The target in these notes is a GDP-mannose pyrophosphatase from a planctomycete bacterium, shown here as a sequence that may be one domain of the full protein. Enzymes of this kind belong to the Nudix family and split GDP-mannose at its pyrophosphate.

Target sequence: MSENVELLLETSRFRVVEHILSTGEGKNSLRRQVIEHPGSVAIIPLLEGDRVCLIRNFRIAVEKTLIELPAGTIDPPESPANTAERELQEETGYLAERWLGLPGFYLSPGILHERMHLFVADHLTAGPTARESGEEIENLIVPWDDAVAMVLSGEIEDAKTVVGILLWDRLRKG

The site combines several surfaces. Strands supply Leu46, Arg98, Trp99, Leu100, Gly101, Arg115, His117, Val120, Ala121 and Asp122; a helix supplies Trp168, Arg170, Leu171 and Arg172; loops supply Leu102, Pro103, Gly104 and Gly174. It therefore offers greasy and aromatic surface alongside several positive charges and one acid, Asp122.

The binder is a small helical protein of 79 residues.

Starting binder sequence: RDLFEQMAYANEILEIVEEDPSNLEIAFEFAQSKGMTVNYEQEDPEDFLNSMFAYFLVKGYDGEEILDEFLEFKEEYEQ

Predicted starting complex, target first:
Amino acid sequence: MSENVELLLETSRFRVVEHILSTGEGKNSLRRQVIEHPGSVAIIPLLEGDRVCLIRNFRIAVEKTLIELPAGTIDPPESPANTAERELQEETGYLAERWLGLPGFYLSPGILHERMHLFVADHLTAGPTARESGEEIENLIVPWDDAVAMVLSGEIEDAKTVVGILLWDRLRKG
Amino acid sequence: RDLFEQMAYANEILEIVEEDPSNLEIAFEFAQSKGMTVNYEQEDPEDFLNSMFAYFLVKGYDGEEILDEFLEFKEEYEQ
């Protein structure tokens, strides 16, 4: 099988390409569109008293505010770990003294090449705020078991947040 | 047990892989020998090692056990 890739669209946030696959069986080509993305990080910020810092984040693509882990796009050449530190501070105002990497995953690989890099952070302290207005993202601090219940009830609908909460919950239970 | 401390042992293996990338194949073979399904085309050592440690912690290993068994496996693998 041979493959060509054509650029269909380029924006400041992502590219859309088309993979053209020749089967070699006398059939014409298959065409598969892919959204290319530099990858993202998500952070599980753990607070004292068995609590987690989530955020409320308005998502234009679904026109609603979702409950999410803090997250952000990697700006190459910044590493995923450094991105996680920066995004945690930007979105929540926290710095963390301990960081742990967890298994990464794809979000929607049928059409989107976006690798999610997942981190846990604890020993949080208030850092310098990067937000001058602070209006569109709001911290939501809840007990860990309430976060799990929100995943199970469907109140949390964001995939990376569902995965992160359930993965960490399973690991901490042994 | 402190999951941060348990998972941090992955960094010891990561350093071994960073010093000699051929050790990533040994880590794949180690994980496979313990029953983990391994993607041999994985090119991100840190992502793989985090996954390997998560897998074995769930199976009841602690982080030091995983590290020690990997080092024994590596020694036998290299003769």

Two stretches of the binder meet the target. At its N-terminal end, Asp2 forms a salt bridge with target Arg98, Leu3 packs against Trp168, Leu171 and Arg172, Phe4 covers Arg98, Trp99, Leu100, Val120, Asp122 and Trp168, and Met7 rests on Leu100. On the binder's third helix, Asp47 pairs with target Arg115 and hydrogen-bonds to the backbone of Gly104, Asn50 packs on Gly101 and Leu102, Ser51 on Pro103, and Ala54 on Pro103 and Leu171. All the structures and all the binding outcomes described here are computed; none has been measured. In each round, replacements go into the working design, the best one so far, and the result is compared with it.

The first round makes two replacements in the binder: phenylalanine 4 to tyrosine and leucine 57 to phenylalanine. Phe4 has the broad contact just described, while Leu57, on the third helix, has no steady contact with the target. The grip of the double variant on the target is predicted to loosen, so the working design stays as it was. The model gives no trustworthy placement for either new side chain, so the contacts cannot say why.

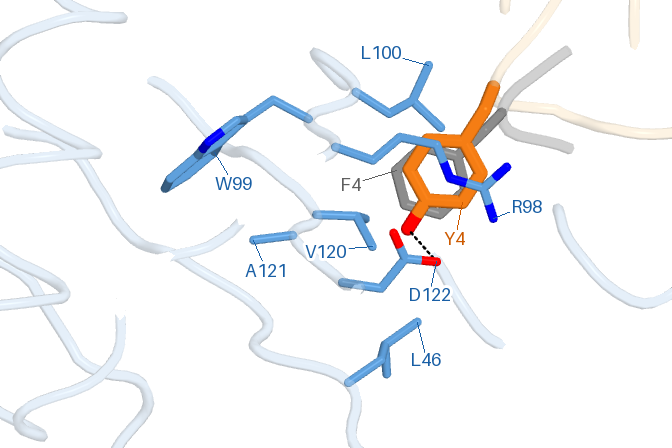
Binder phenylalanine 4 to tyrosine, old side chain in gray and new one in orange, with target residues including Arg98, Trp99, Leu100 and Asp122 in blue. In every panel, a dashed line is a polar contact in that particular model; the description keeps to bonds found in a majority of the models.

The second round replaces leucine 3 with isoleucine, phenylalanine 4 with isoleucine, and alanine 54 with valine. Leu3 and Phe4 sit side by side on the first helix, and Ala54 touches target Pro103 and Leu171 from the third. The predicted consequence of the triple replacement is weakened binding, and it is not carried forward. Ile3 loses Arg172, and Ile4 keeps Arg98, Leu100 and Trp168 but gives up Trp99, Val120 and Asp122; Val54 holds the contacts alanine had. A likely reason is that isoleucine, smaller than phenylalanine and not aromatic, covers less of the target at position 4, though the three changes are not separated.

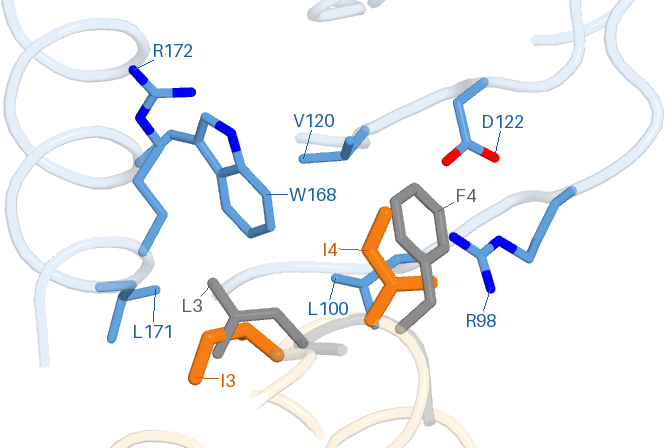
Binder phenylalanine 4 to isoleucine and leucine 3 to isoleucine, near target Arg98, Leu100, Trp168 and Leu171.

The third round changes aspartate 2 to tyrosine, phenylalanine 4 to isoleucine, and methionine 7 to tryptophan. Asp2 is the partner of target Arg98, Phe4 is the broad aromatic contact, and Met7 touches Leu100. Relative to the working design, this combination is predicted to make the binder a much poorer one, and it is dropped. None of the three new side chains is placed reliably. One plausible contribution is the loss of the negative charge that faced Arg98, since tyrosine cannot replace it.

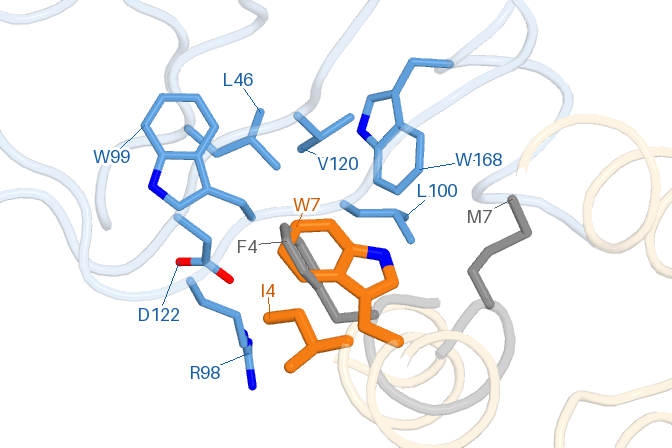
Binder phenylalanine 4 to isoleucine and methionine 7 to tryptophan, with target Arg98, Trp99, Leu100 and Trp168 among the residues drawn.

Next come leucine 3 to phenylalanine, methionine 7 to leucine, and leucine 57 to isoleucine. Leu3 packs on target Trp168, Leu171 and Arg172, Met7 on Leu100, and Leu57 on nothing steady. Together these replacements are a predicted loss for binding, and the working design is unchanged. All three side chains remain nonpolar, so lost greasiness is not an obvious explanation; with no dependable placement for them, the cause stays open.

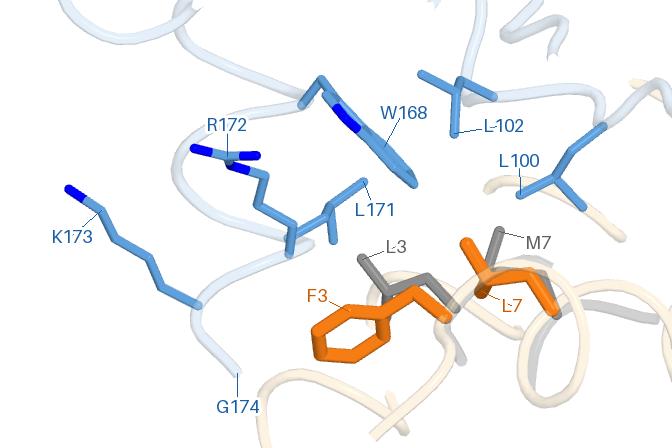
Binder leucine 3 to phenylalanine and methionine 7 to leucine, near target Leu100, Trp168, Leu171 and Arg172.

The following round pairs phenylalanine 4 to tyrosine with alanine 54 to arginine. The first position is the large aromatic contact; the second is a small side chain against target Pro103 and Leu171. Introduced into the working design, the pair is predicted to produce a large loss in binding, and it is set aside. Neither new residue has a reliable pose. Arginine is long and charged where alanine was small and nonpolar, a probable mismatch with Pro103 and Leu171, but the tyrosine may share the blame.

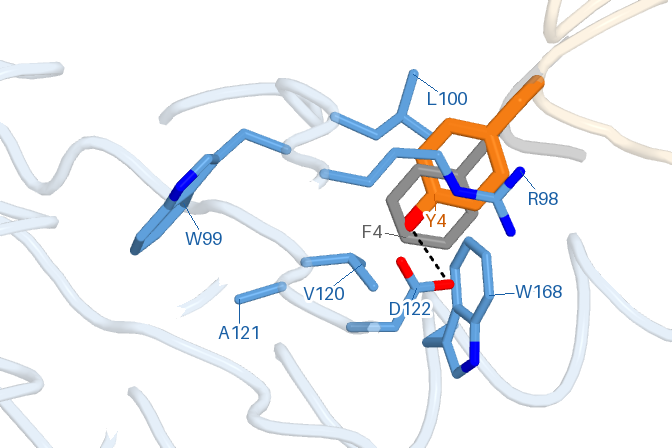
Binder phenylalanine 4 to tyrosine, with target Arg98, Trp99, Leu100, Asp122 and Trp168 among the residues drawn.

Now phenylalanine 4 becomes leucine, serine 51 becomes glutamate, and alanine 54 becomes asparagine. Ser51 and Ala54 both touch target Pro103, and Ala54 also reaches Leu171. The grip of this triple variant is predicted to loosen greatly, so none of it is kept. The new side chains cannot be placed with confidence. It may matter that two of the replacements bring a charge or extra polarity to a nonpolar patch while the third removes an aromatic ring.

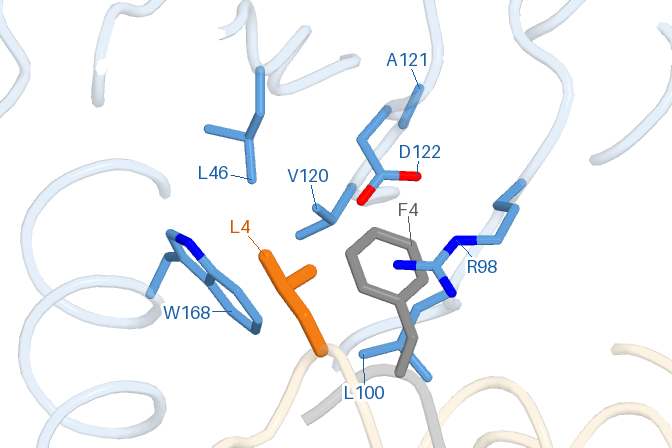
Binder phenylalanine 4 to leucine, near target residues including Arg98, Leu100, Val120 and Trp168.

A single replacement follows: glutamate 12 to valine, on the first helix, at a position with no steady contact with the target. The predicted consequence is essentially preserved binding, and the working design stays the same. Val12 makes no steady contact either, which fits the small effect.

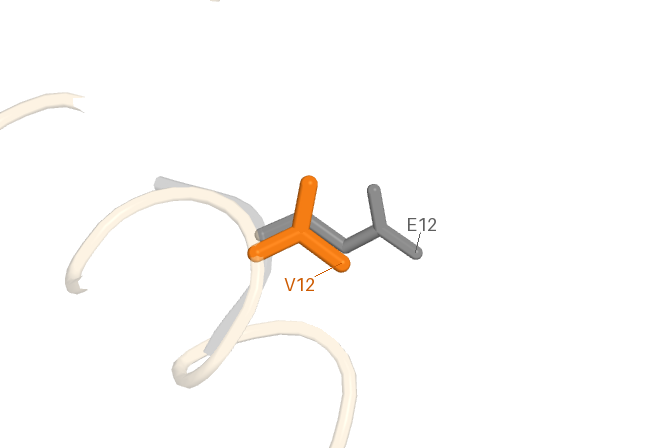
Binder glutamate 12 to valine, with no target residue close enough to be drawn.

The next round works on the third helix: asparagine 50 to glutamine, alanine 54 to methionine, and valine 58 to asparagine. Asn50 packs on target Gly101 and Leu102, Ala54 on Pro103 and Leu171, and Val58 only grazes Arg170, Leu171 and Gly174. Relative to the working design, the triple variant is predicted to be a poorer binder, and it is not adopted. Gln50 and Met54 keep their predecessors' contacts, but Asn58 has none that lasts, and elsewhere Leu3 loses Arg172 and Ser51 loses Pro103. Swapping nonpolar valine for polar asparagine beside Leu171 probably does not help, though its share of the loss is unknown.

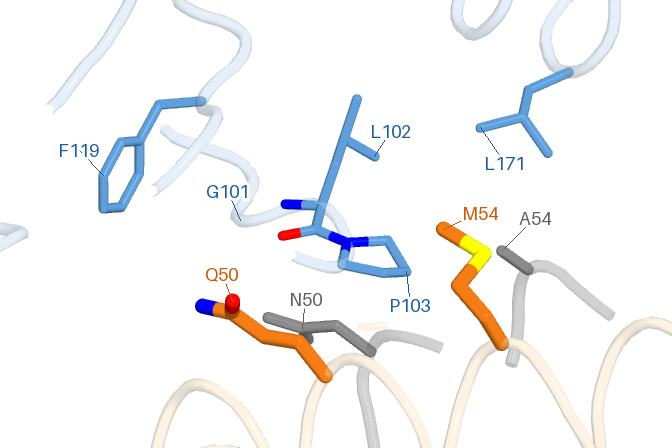
Binder asparagine 50 to glutamine and alanine 54 to methionine, near target Gly101, Leu102, Pro103 and Leu171.

Glutamine 32 to glutamate is the next replacement, on the second helix and without steady target contact. It is predicted to be close to binding-neutral, and the working design carries on without it. Glu32 also stays clear of the target, so the added negative charge has no evident partner there.

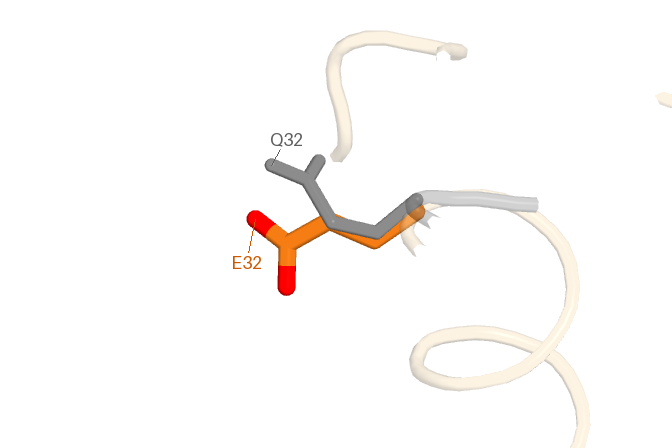
Binder glutamine 32 to glutamate, with no target residue close enough to be drawn.

Phenylalanine 4 to tyrosine returns, this time with alanine 54 to phenylalanine. The old residues are again the broad aromatic contact and the small one on target Pro103 and Leu171. Introduced into the working design, the pair is predicted to produce little or no net change in binding, and it is not carried forward. Tyr4 keeps Arg98, Trp99 and Leu100 and hydrogen-bonds to Asp122; Phe54 adds Leu102, and Asp47 gains His117. Against that, Asp2 loses its salt bridge with Arg98, Leu3 loses Arg172, and Asp47 loses its bond to the Gly104 backbone. The gains and losses may roughly cancel.

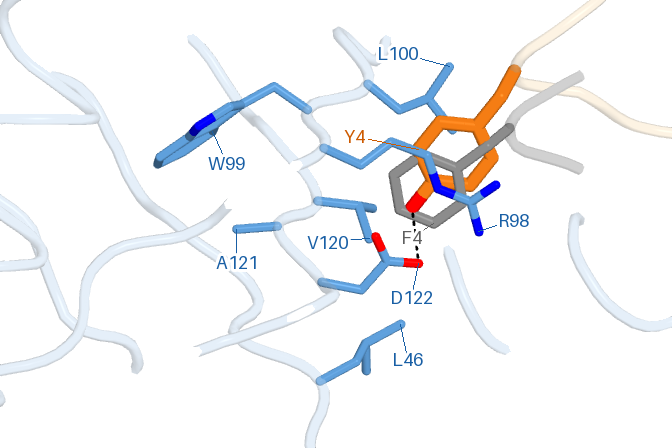
Binder phenylalanine 4 to tyrosine, with target Arg98, Trp99, Leu100 and Asp122 among the residues drawn.

The next pair is methionine 7 to asparagine and valine 58 to leucine. Met7 packs on target Leu100, and Val58 makes only marginal contact with Arg170, Leu171 and Gly174. The grip of the double variant is predicted to tighten, and both replacements enter the working design. Asn7 still touches Leu100, while Leu58 now packs properly on Arg170 and Leu171. The larger nonpolar side chain at 58 is a reasonable candidate for the gain, but the pair is untested separately.

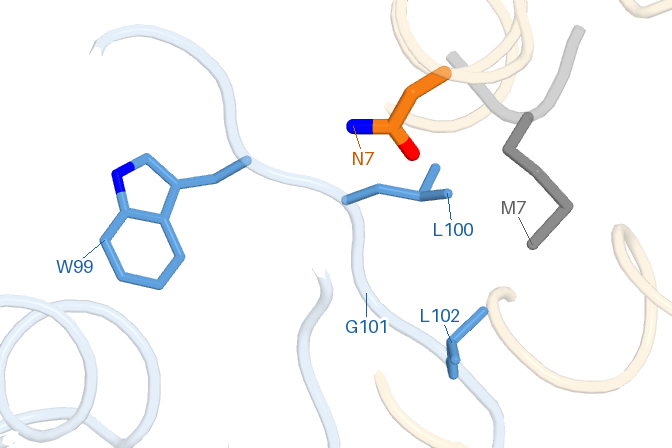
Binder methionine 7 to asparagine, near target Trp99, Leu100, Gly101 and Leu102.

Building on that, a round replaces arginine 1 with glycine, glutamate 5 with lysine, and aspartate 44 with glutamate. Arg1 touches nothing steadily, Glu5 comes only marginally near target Arg98, and Asp44 only marginally near His117. The predicted consequence is weakened binding, and the three are left out. Lys5 loses the slight contact with Arg98, Glu44 keeps the one with His117, and Phe4 loses Ala121. Placing a positive charge near Arg98 is likely unfavorable, although the other two changes cannot be excluded.

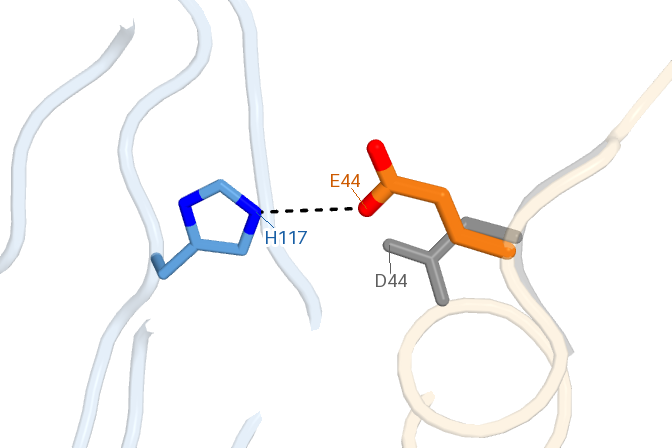
Binder aspartate 44 to glutamate, near target His117.

Then come glutamate 5 to arginine, aspartate 47 to asparagine, and asparagine 50 to glutamine. Asp47 holds target Arg115 and the Gly104 backbone, and Asn50, besides packing on Gly101 and Leu102, now hydrogen-bonds to the backbone of Leu102. Relative to the working design, this variant is predicted to be a far poorer binder, and it is rejected. Arg5 makes no steady contact, Asn47 keeps only a hydrogen bond to Arg115, and Gln50 is left with Gly101 alone. Losing the negative charge opposite Arg115 probably costs something, within a loss shared by three edits.

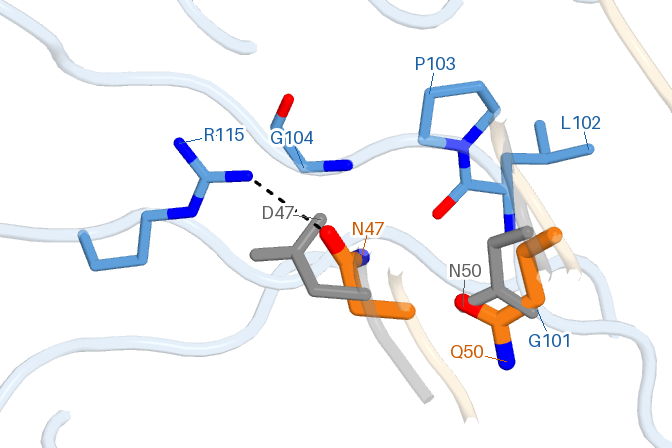
Binder asparagine 50 to glutamine and aspartate 47 to asparagine, near target Gly101, Leu102, Gly104 and Arg115.

A single replacement revisits position 7: asparagine 7 to phenylalanine, where the asparagine touches target Leu100. It is a predicted gain for binding, and Phe7 joins the working design. The listed partner is still Leu100, so the likely difference is that a large nonpolar ring suits a leucine better than a polar amide does.

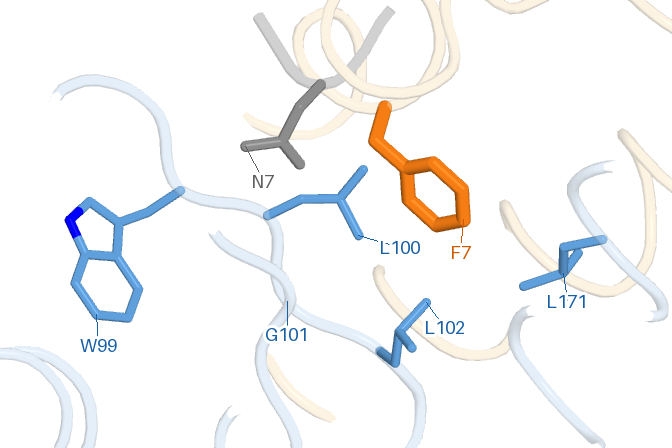
Binder asparagine 7 to phenylalanine, near target Trp99, Leu100, Leu102 and Leu171.

Three replacements away from the contacts follow: glutamate 5 to isoleucine, glutamine 6 to glutamate, and aspartate 62 to serine. In the current working design none of the old residues touches the target steadily. Introduced together, they are predicted to produce a gain in binding, and all three are kept. The new residues make no steady contact either, so the interface does not explain the improvement, nor show which edit matters.

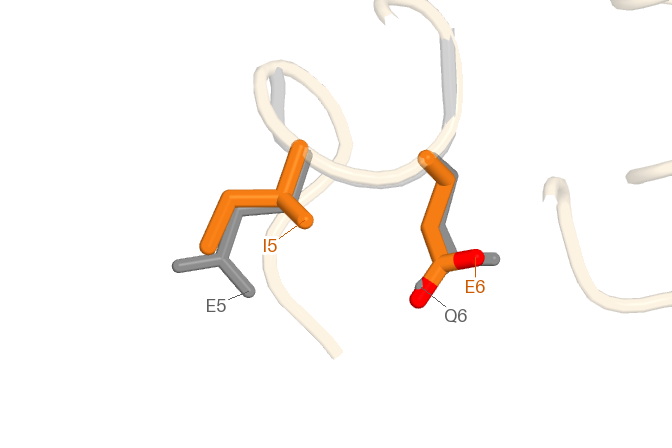
Binder glutamate 5 to isoleucine and glutamine 6 to glutamate, with no target residue close enough to be drawn.

Phenylalanine 4 to leucine is now tried alone. In this design Phe4 packs on target Arg98, Trp99, Leu100, Val120, Ala121 and Asp122. The grip of the variant is predicted to loosen greatly, and phenylalanine stays. Leu4 keeps Arg98 and Leu100 and touches Trp168, but loses the other four. New contacts from Phe7 to Leu102 and Leu171, and from Asn50 to the Gly101 backbone, do not make up for it. The smaller, non-aromatic side chain probably cannot cover the same surface.

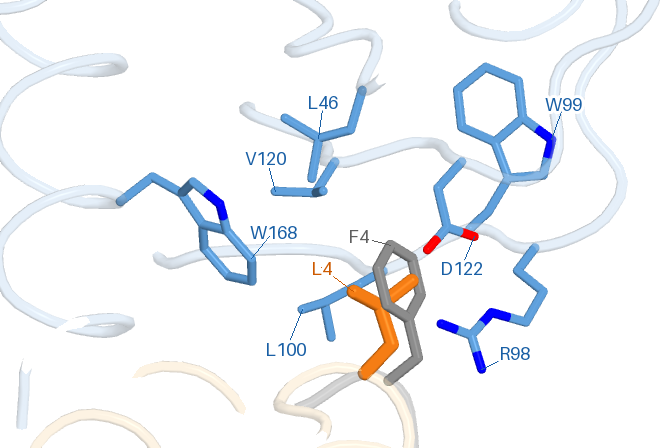
Binder phenylalanine 4 to leucine, with target Arg98, Trp99, Leu100 and Trp168 among the residues drawn.

The last round takes the same position further: phenylalanine 4 to alanine, removing nearly all of a side chain that touches six target residues. The predicted consequence is severely weakened binding, and the replacement is refused. Ala4 retains only Arg98, the binder shifts in its pose, and Leu3 loses Leu171. The likely reason is simple: alanine is too small to fill the place of the ring.

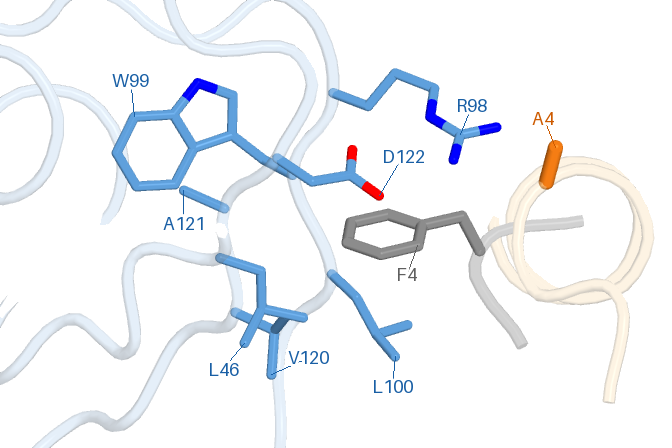
Binder phenylalanine 4 to alanine, with target Arg98, Trp99, Leu100, Val120 and Asp122 among the residues drawn.

The best design overall is therefore the one that carries isoleucine 5, glutamate 6, phenylalanine 7, leucine 58 and serine 62. It is predicted to bind far better than the starting design, with a confidently modelled interface.

Final binder sequence: RDLFIEFAYANEILEIVEEDPSNLEIAFEFAQSKGMTVNYEQEDPEDFLNSMFAYFLLKGYSGEEILDEFLEFKEEYEQ

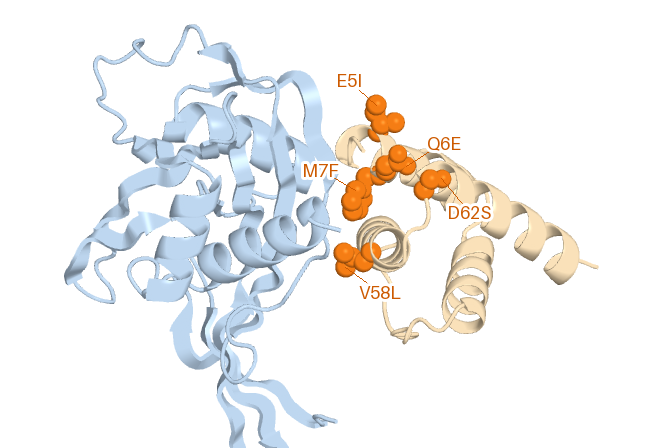
The whole final complex, target in pale blue and binder in pale orange, with the side chains that differ from the start as orange spheres.

What does this target want from a binder, as far as the predictions go? Above all, they favor phenylalanine at position 4, spread over target Arg98, Trp99, Leu100, Val120, Ala121 and Asp122. Leucine and alanine each fail there alone; isoleucine appears only in losing combinations; tyrosine loses in two combinations and breaks even in one. At position 7, against Leu100, phenylalanine is favored over asparagine, while tryptophan and leucine have been seen only in losing groups. At position 58, leucine is a promising nonpolar partner for Arg170 and Leu171, though its gain arrived with another edit.

The advice on charge is more tentative. Keep aspartate at 2 and 47, facing Arg98 and Arg115, and avoid lysine or arginine at 5; every departure from these was tested in company. Keep leucine at 3, asparagine at 50 and serine at 51, since no replacement there has appeared in an improved design. At 54, against Pro103 and Leu171, small alanine remains the safe choice, and arginine and asparagine look least suitable. Finally, positions without contact can be neutral, as at 12 and 32, or can matter for reasons the interface does not reveal, as with the group at 5, 6 and 62.